The binder covered a mostly helical patch on a GNAT family N-acetyltransferase from Thermomonosporaceae. An exposed tryptophan and isoleucine lay in the middle, with acidic residues toward one end and lysine, glutamine and arginine toward the other. The minibinder, 68 residues long, faced this surface with its second and third helices.

Target sequence: MAVPARAVPGRTSARQTGRRSVREFVPADFVVPTLVAGPRFQIRPITVHDVVKDYGAVIGSLERLRGRFGPEWGWPDTEFTFEQALIDVAWLQKEGQLRRSFSYVVTSPDDEQQYGRIHVAPSDDPGADACVVFWVRDDQAGTSLERELGDFVEEWVTTAWPFEAVRFPGRDEG

Starting binder sequence: LDFPEKLTGEDLVKLLEAYYENPDDVDEILEKISENFIELRKNYKKFSPEEQSAFKRLVLILLYHADQ

The two are predicted to dock like this:
Amino acid sequence: MAVPARAVPGRTSARQTGRRSVREFVPADFVVPTLVAGPRFQIRPITVHDVVKDYGAVIGSLERLRGRFGPEWGWPDTEFTFEQALIDVAWLQKEGQLRRSFSYVVTSPDDEQQYGRIHVAPSDDPGADACVVFWVRDDQAGTSLERELGDFVEEWVTTAWPFEAVRFPGRDEG
Amino acid sequence: LDFPEKLTGEDLVKLLEAYYENPDDVDEILEKISENFIELRKNYKKFSPEEQSAFKRLVLILLYHADQ
């Protein structure tokens, strides 16, 4: 798979061929953000405790998410199930704990609803340090909330993370 | 037993059994799952119920060990 696997919801892994040494995705002393307040949302790491809301967000958005992510990554599966959601979220949480990629839920400020996800992952592009992907559930797609989130995420990653070059697939030419 | 570079659903059941029989090999077993996650996840619907359960259990074991 040629895409940074850790950036895709429920999918990971790109096999690097070559003789380059493995390096850390973020410096060991970098403190990974754990709670970020936006104007109409909050951002916090995804855990298995989010699986019910995350499953709901994905199944409510299947066609649009499948159209966007299905051709490259086969996610979400047609007839996406709760057990598949649990496997995916457990994997995303594990990758974050190993500092290999970092996945977040985007929630209402009161943490009562999940609007979507953000993924911060290594880039397959040798000219970039990271690849950042986000999505929102169907009832937020095309809204001012989605646009505001996108602008916020770009500012947040460029100012609060230790990267020099970041790709935002679908929002830049990267 | 040696495991192939590319894992199948049947291999998941054997890897789970290997974990329970020899936890000292845990890092190697978990690295194999990590290296194969995308392809295994892509084929999940084709696995038997036993294979699906083994895959889920191995991913949760990965999470548990990453959390240590």

All structures and mutation effects were computed, and none was measured.

## Variant 1: Ala66Leu

Ala66Leu, near the end of the binder's third helix, came out far behind the start in the prediction. Alanine had nestled against the target's Lys94 and Leu98, whereas the variant could not be placed reliably. The larger side chain probably lacked room.

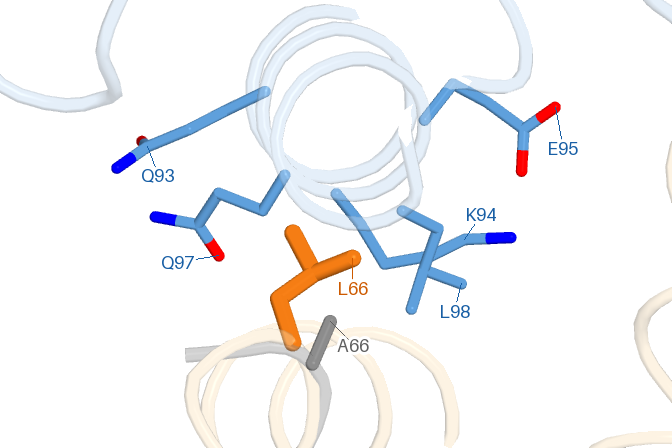
Ala66Leu overlaid on the earlier pose, with the old side chain gray, the new one orange, and target residues including Lys94 and Leu98 blue. In every panel, a dashed line is a polar contact in that particular model; a bond that most other predictions lack is treated as absent in the text.

## Variant 2: Arg41Phe

In the second helix, Arg41Phe was predicted to be strongly deleterious. Arginine had formed salt bridges with the target's Asp77 and Asp88 and leaned on Gln84. No credible complex emerged with phenylalanine, plausibly because an uncharged ring cannot compensate those acids.

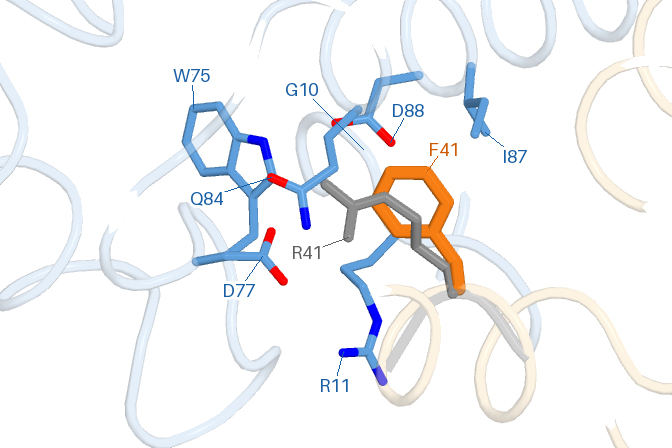
Arg41Phe overlaid on the earlier pose, with target Asp77, Gln84 and Asp88.

## Variant 3: Asp67Gln

Asp67Gln, at the tip of the third helix, came out ahead in the prediction and became the running best. A hydrogen bond to the target's Gln97 gave way to packing against the same residue. That exchange alone did not explain the gain.

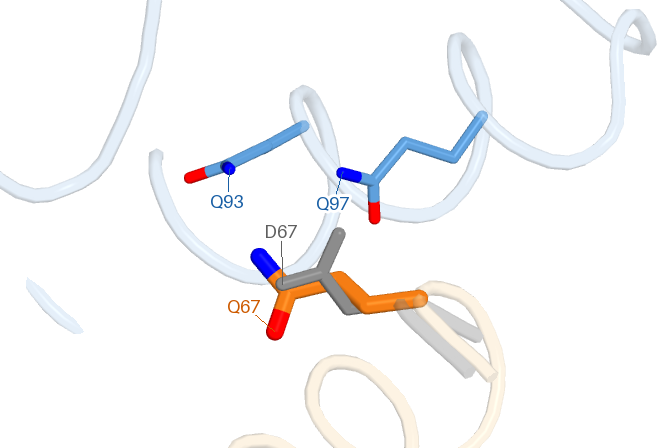
Asp67Gln beside target Gln93 and Gln97.

## Variant 4: Leu63Asn

Leu63Asn was predicted to be beneficial and was carried forward too. This third-helix leucine had touched the target's Val48, Ala90, Gln93 and Lys94. Asparagine stayed against Ala90 and hydrogen-bonded to its backbone and to Gln93, suggesting that a small amide suited this partly polar spot. Elsewhere, binder Leu30 gained contact with target Lys94 and Leu98, while binder Leu62 left target Trp91.

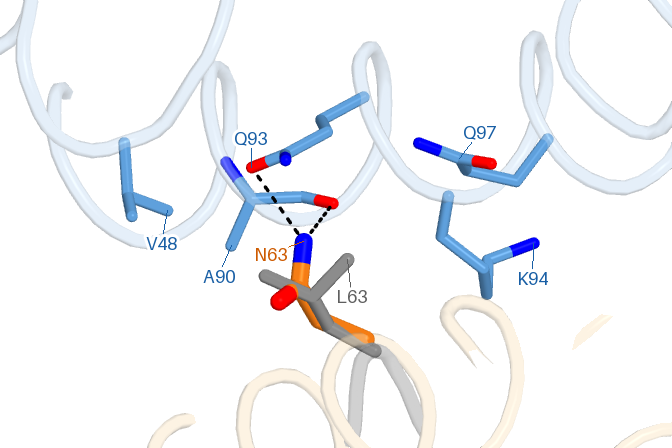
Leu63Asn among target Val48, Ala90, Gln93 and Lys94.

## Variant 5: Leu60Tyr

With Leu60Tyr, a turn earlier in that helix, the design fell far behind the running best in the prediction. Tyrosine kept leucine's contact with target Leu86 and also reached Ala90. Although other contacts formed, binder Asn63 lost its hydrogen bond to target Gln93, and binder Phe37 left target Ile87. The bulky ring may have nudged the helices out of place.

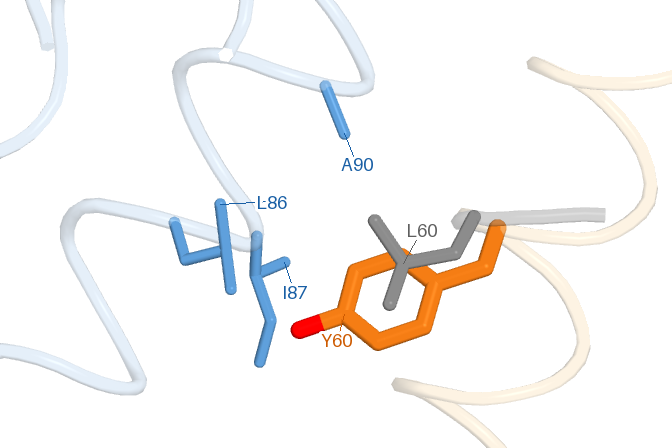
Leu60Tyr with target Leu86, Ile87 and Ala90.

## Variant 6: Ser34Tyr and Val59Leu

Together, Ser34Tyr and Val59Leu were predicted to be highly deleterious. From the second helix, serine had touched the target's Thr12 and Trp91 and hydrogen-bonded to Arg100. From the third, valine had sat against target Ile87, Ala90 and Trp91. Enlarging both left the binder's placement uncertain, perhaps through crowding, but neither mutation could be singled out.

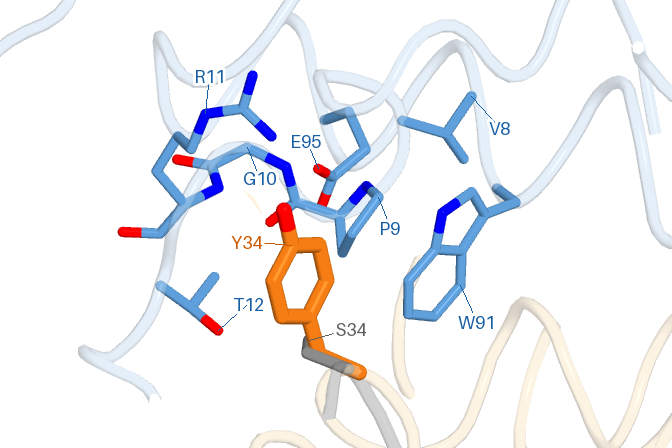
Ser34Tyr overlaid on the earlier pose, with target Thr12, Trp91 and Glu95.

## Variant 7: Phe37Ile and Val59Gly

Pairing Phe37Ile, in the second helix, with Val59Gly put the design far behind in the prediction. Both original residues had covered the target's Ile87 and Trp91, and the variant found no dependable orientation. Lost hydrophobic cover was a likely cause, and glycine also tends to destabilize helices.

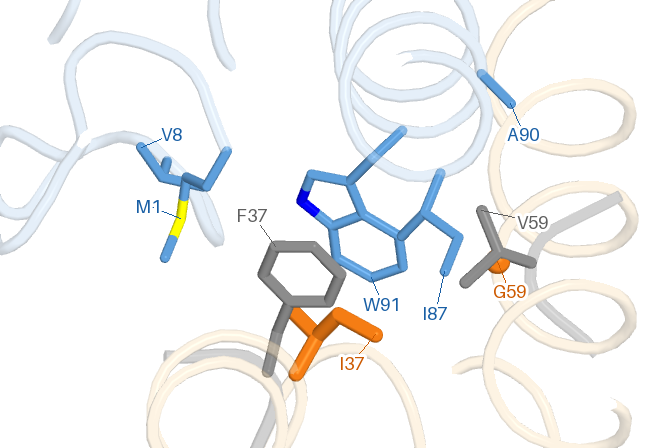
Phe37Ile and Val59Gly overlaid on the earlier pose, with target Ile87, Ala90 and Trp91.

## Variant 8: Phe37Leu

Phe37Leu was predicted to be strongly deleterious. Phenylalanine had spanned the target's Ile87 and Trp91, but leucine yielded no convincing complex. Hydrophobicity was apparently insufficient without the reach or shape to fit there.

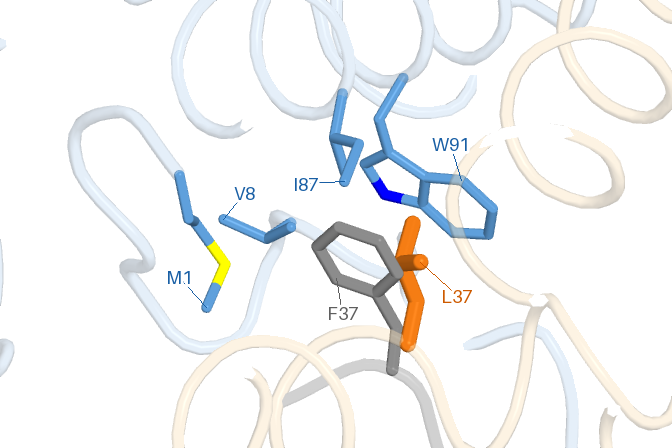
Phe37Leu overlaid on the earlier pose, with target Ile87 and Trp91.

## Variant 9: Arg41Ile

The prediction placed Arg41Ile far behind the running best. Arginine had paired with the target's Asp77 and Asp88 and touched Met1 and Gln84. As with phenylalanine here, the binder could not be seated reliably, again suggesting that this acidic patch favored a positive charge.

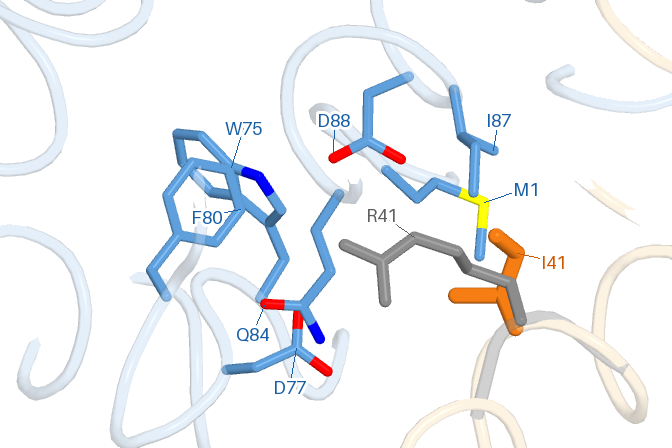
Arg41Ile overlaid on the earlier pose, with target Asp77, Gln84 and Asp88.

## Variant 10: Arg41Met and Leu60Ile

Arg41Met combined with Leu60Ile was predicted to be severely deleterious, and no trustworthy arrangement emerged. Methionine is long and flexible but cannot replace arginine's salt bridges, while isoleucine reshaped the side chain that had met target Leu86. Charge loss fitted the earlier results, although this pair could not isolate it.

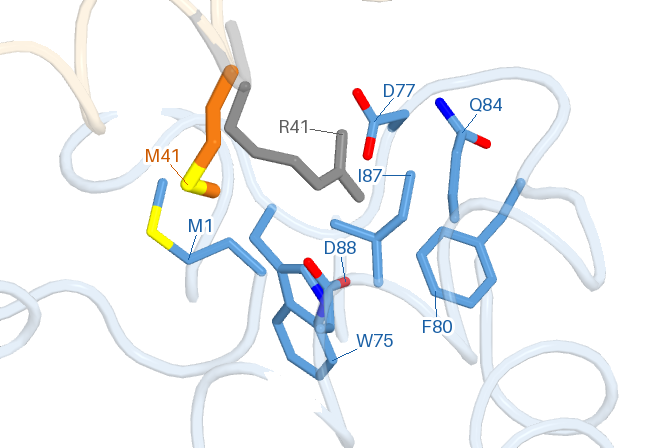
Arg41Met overlaid on the earlier pose, with target Trp75, Asp77 and Asp88.

## Variant 11: Ile38Glu

Ile38Glu, in the second helix, came out far behind in the prediction. Isoleucine had only grazed the target's Met1 and Pro4, whereas glutamate formed a salt bridge with its Arg6. The binder shifted: its Leu62 regained target Trp91, but its Leu30 left target Lys94 and Leu98, and its Arg41 parted from target Asp77. The new ion pair seemed to come at the expense of the wider fit.

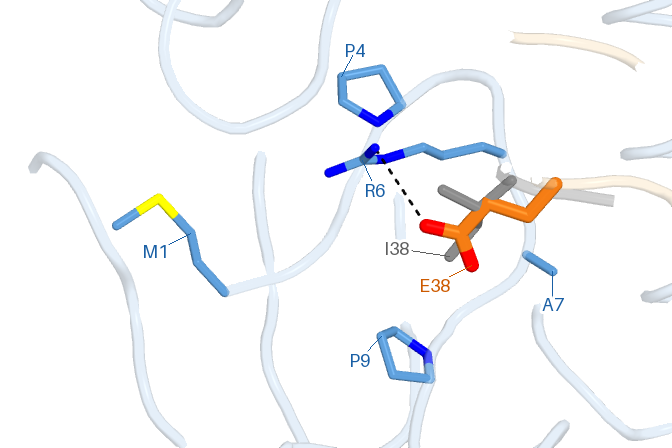
Ile38Glu with target Met1, Pro4 and Arg6.

## Variant 12: Phe37Ile

On its own, Phe37Ile was predicted to be strongly deleterious. With a short, branched side chain replacing the ring against target Ile87 and Trp91, the complex was poorly defined. This mutation could therefore account for variant 7, leaving the effect of Val59Gly unknown.

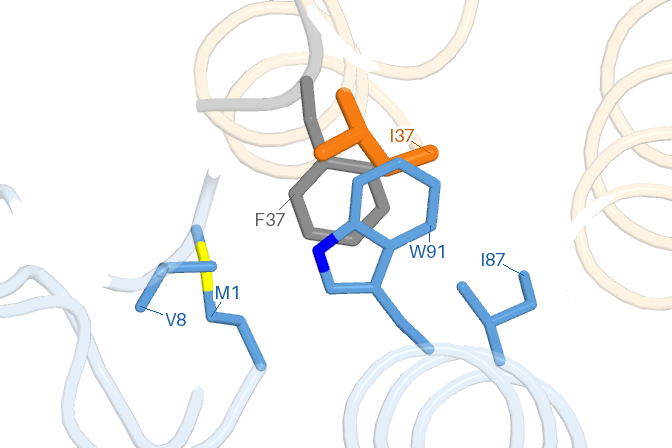
Phe37Ile overlaid on the earlier pose, with target Ile87 and Trp91.

## Variant 13: Leu30Asp and Glu35Lys

The second-helix mutations Leu30Asp and Glu35Lys came out ahead in the prediction, and both joined the running best. Leucine had rested on the target's Lys94 and Leu98. Aspartate instead formed salt bridges with Lys94 and Arg100, despite the like charge of target Glu95 nearby. At binder position 35, glutamate had brushed target Thr12, and lysine found no lasting partner.

Meanwhile, binder Arg41 traded target Asp77 and Gln84 for a hydrogen bond to the backbone of Trp73. The new salt bridges offered a plausible reason for the gain, but neither mutation was tested alone.

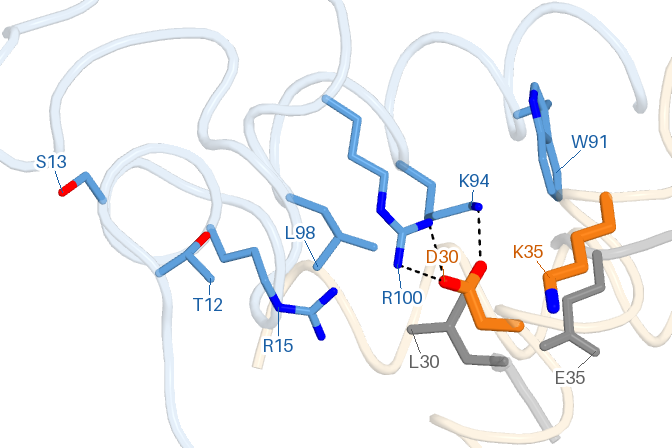
Leu30Asp and Glu35Lys with target Thr12, Lys94, Leu98 and Arg100.

## Variant 14: Phe37Met

Phe37Met was predicted to be roughly neutral, so phenylalanine stayed. Methionine lost contact with the target's Ile87 but held on to Trp91. Its flexible, unbranched chain may have fitted where leucine and isoleucine could not, so an aromatic ring appeared dispensable.

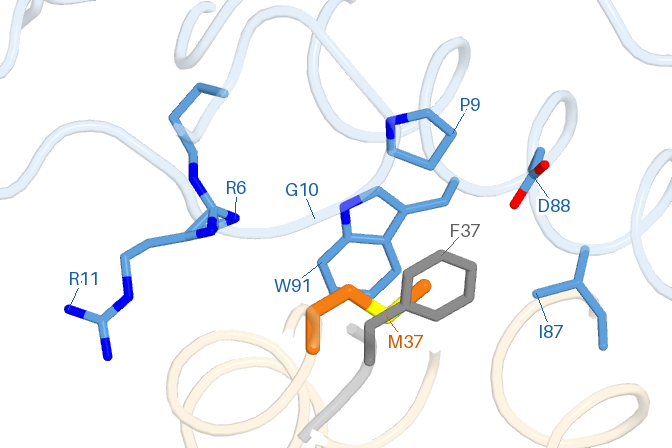
Phe37Met beside target Ile87, Asp88 and Trp91.

## Variant 15: Ser34Trp

Ser34Trp came out about level in the prediction and was not kept. Tryptophan preserved serine's contact with target Trp91, lay against Arg100 instead of hydrogen-bonding to it, and made a hydrogen bond to Glu95. Binder Arg41 swung from target Trp73 back to Asp77 and Gln84. This tolerance of bulk cast suspicion on Val59Leu in variant 6, though the ring and the surrounding sequence differed.

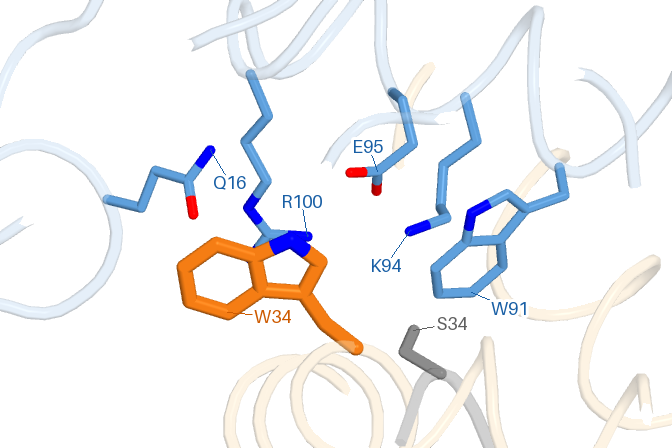
Ser34Trp with target Trp91, Glu95 and Arg100.

## Variant 16: Phe37Val and Leu62Glu

Phe37Val with Leu62Glu fell far behind in the prediction and gave no reliable complex. Valine shortened the side chain that had covered target Ile87 and Trp91, while glutamate replaced a third-helix leucine lying against target Lys94. The result resembled those of other branched residues at position 37, but either mutation could have contributed.

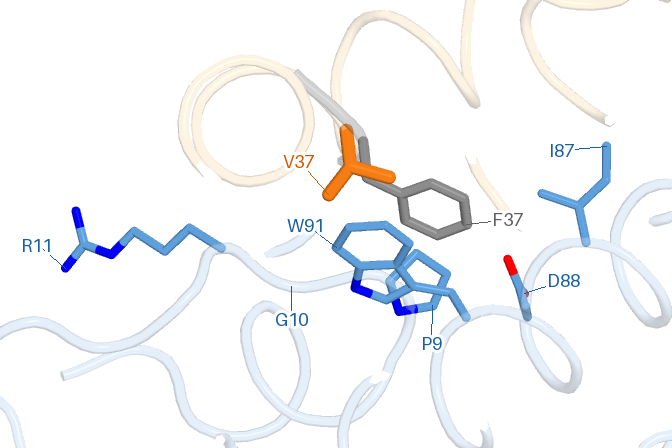
Phe37Val overlaid on the earlier pose, with target Ile87 and Trp91.

## The design and its target

The overall best was variant 13, carrying Leu30Asp, Glu35Lys, Leu63Asn and Asp67Gln. It came out far ahead of the start in the prediction, with a confidently modelled interface.

Final binder sequence: LDFPEKLTGEDLVKLLEAYYENPDDVDEIDEKISKNFIELRKNYKKFSPEEQSAFKRLVLILNYHAQQ

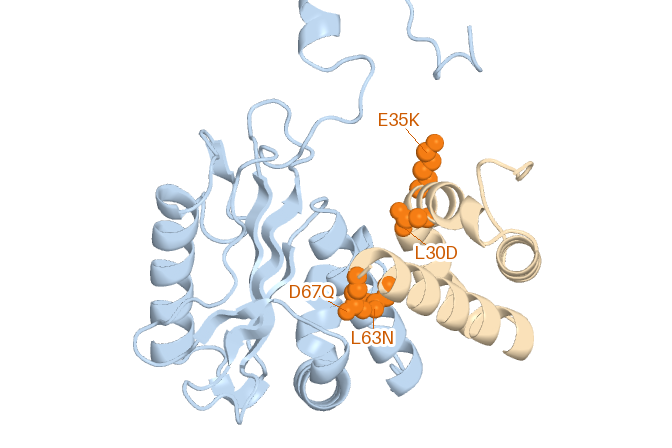
The final complex, with the target pale blue, the binder pale orange and side chains that differ from the start as orange spheres.

The predictions favored a hydrophobic center over the target's Ile87 and Trp91, supplied by phenylalanine or methionine at binder position 37 alongside valine at 59, which was never varied alone. Around it they favored matched polar groups: arginine at 41 facing target Asp88, and asparagine at 63 reaching target Ala90 and Gln93. Aspartate at 30, facing target Lys94 and Arg100, was favored in company with lysine at 35. Glutamine was preferred to aspartate at 67, and position 34 accepted serine or tryptophan.

The changes to avoid in the binder, according to these predictions, were branched aliphatic residues at 37, hydrophobic replacements for Arg41, glutamate at 38, tyrosine in place of Leu60, and leucine in place of the small Ala66.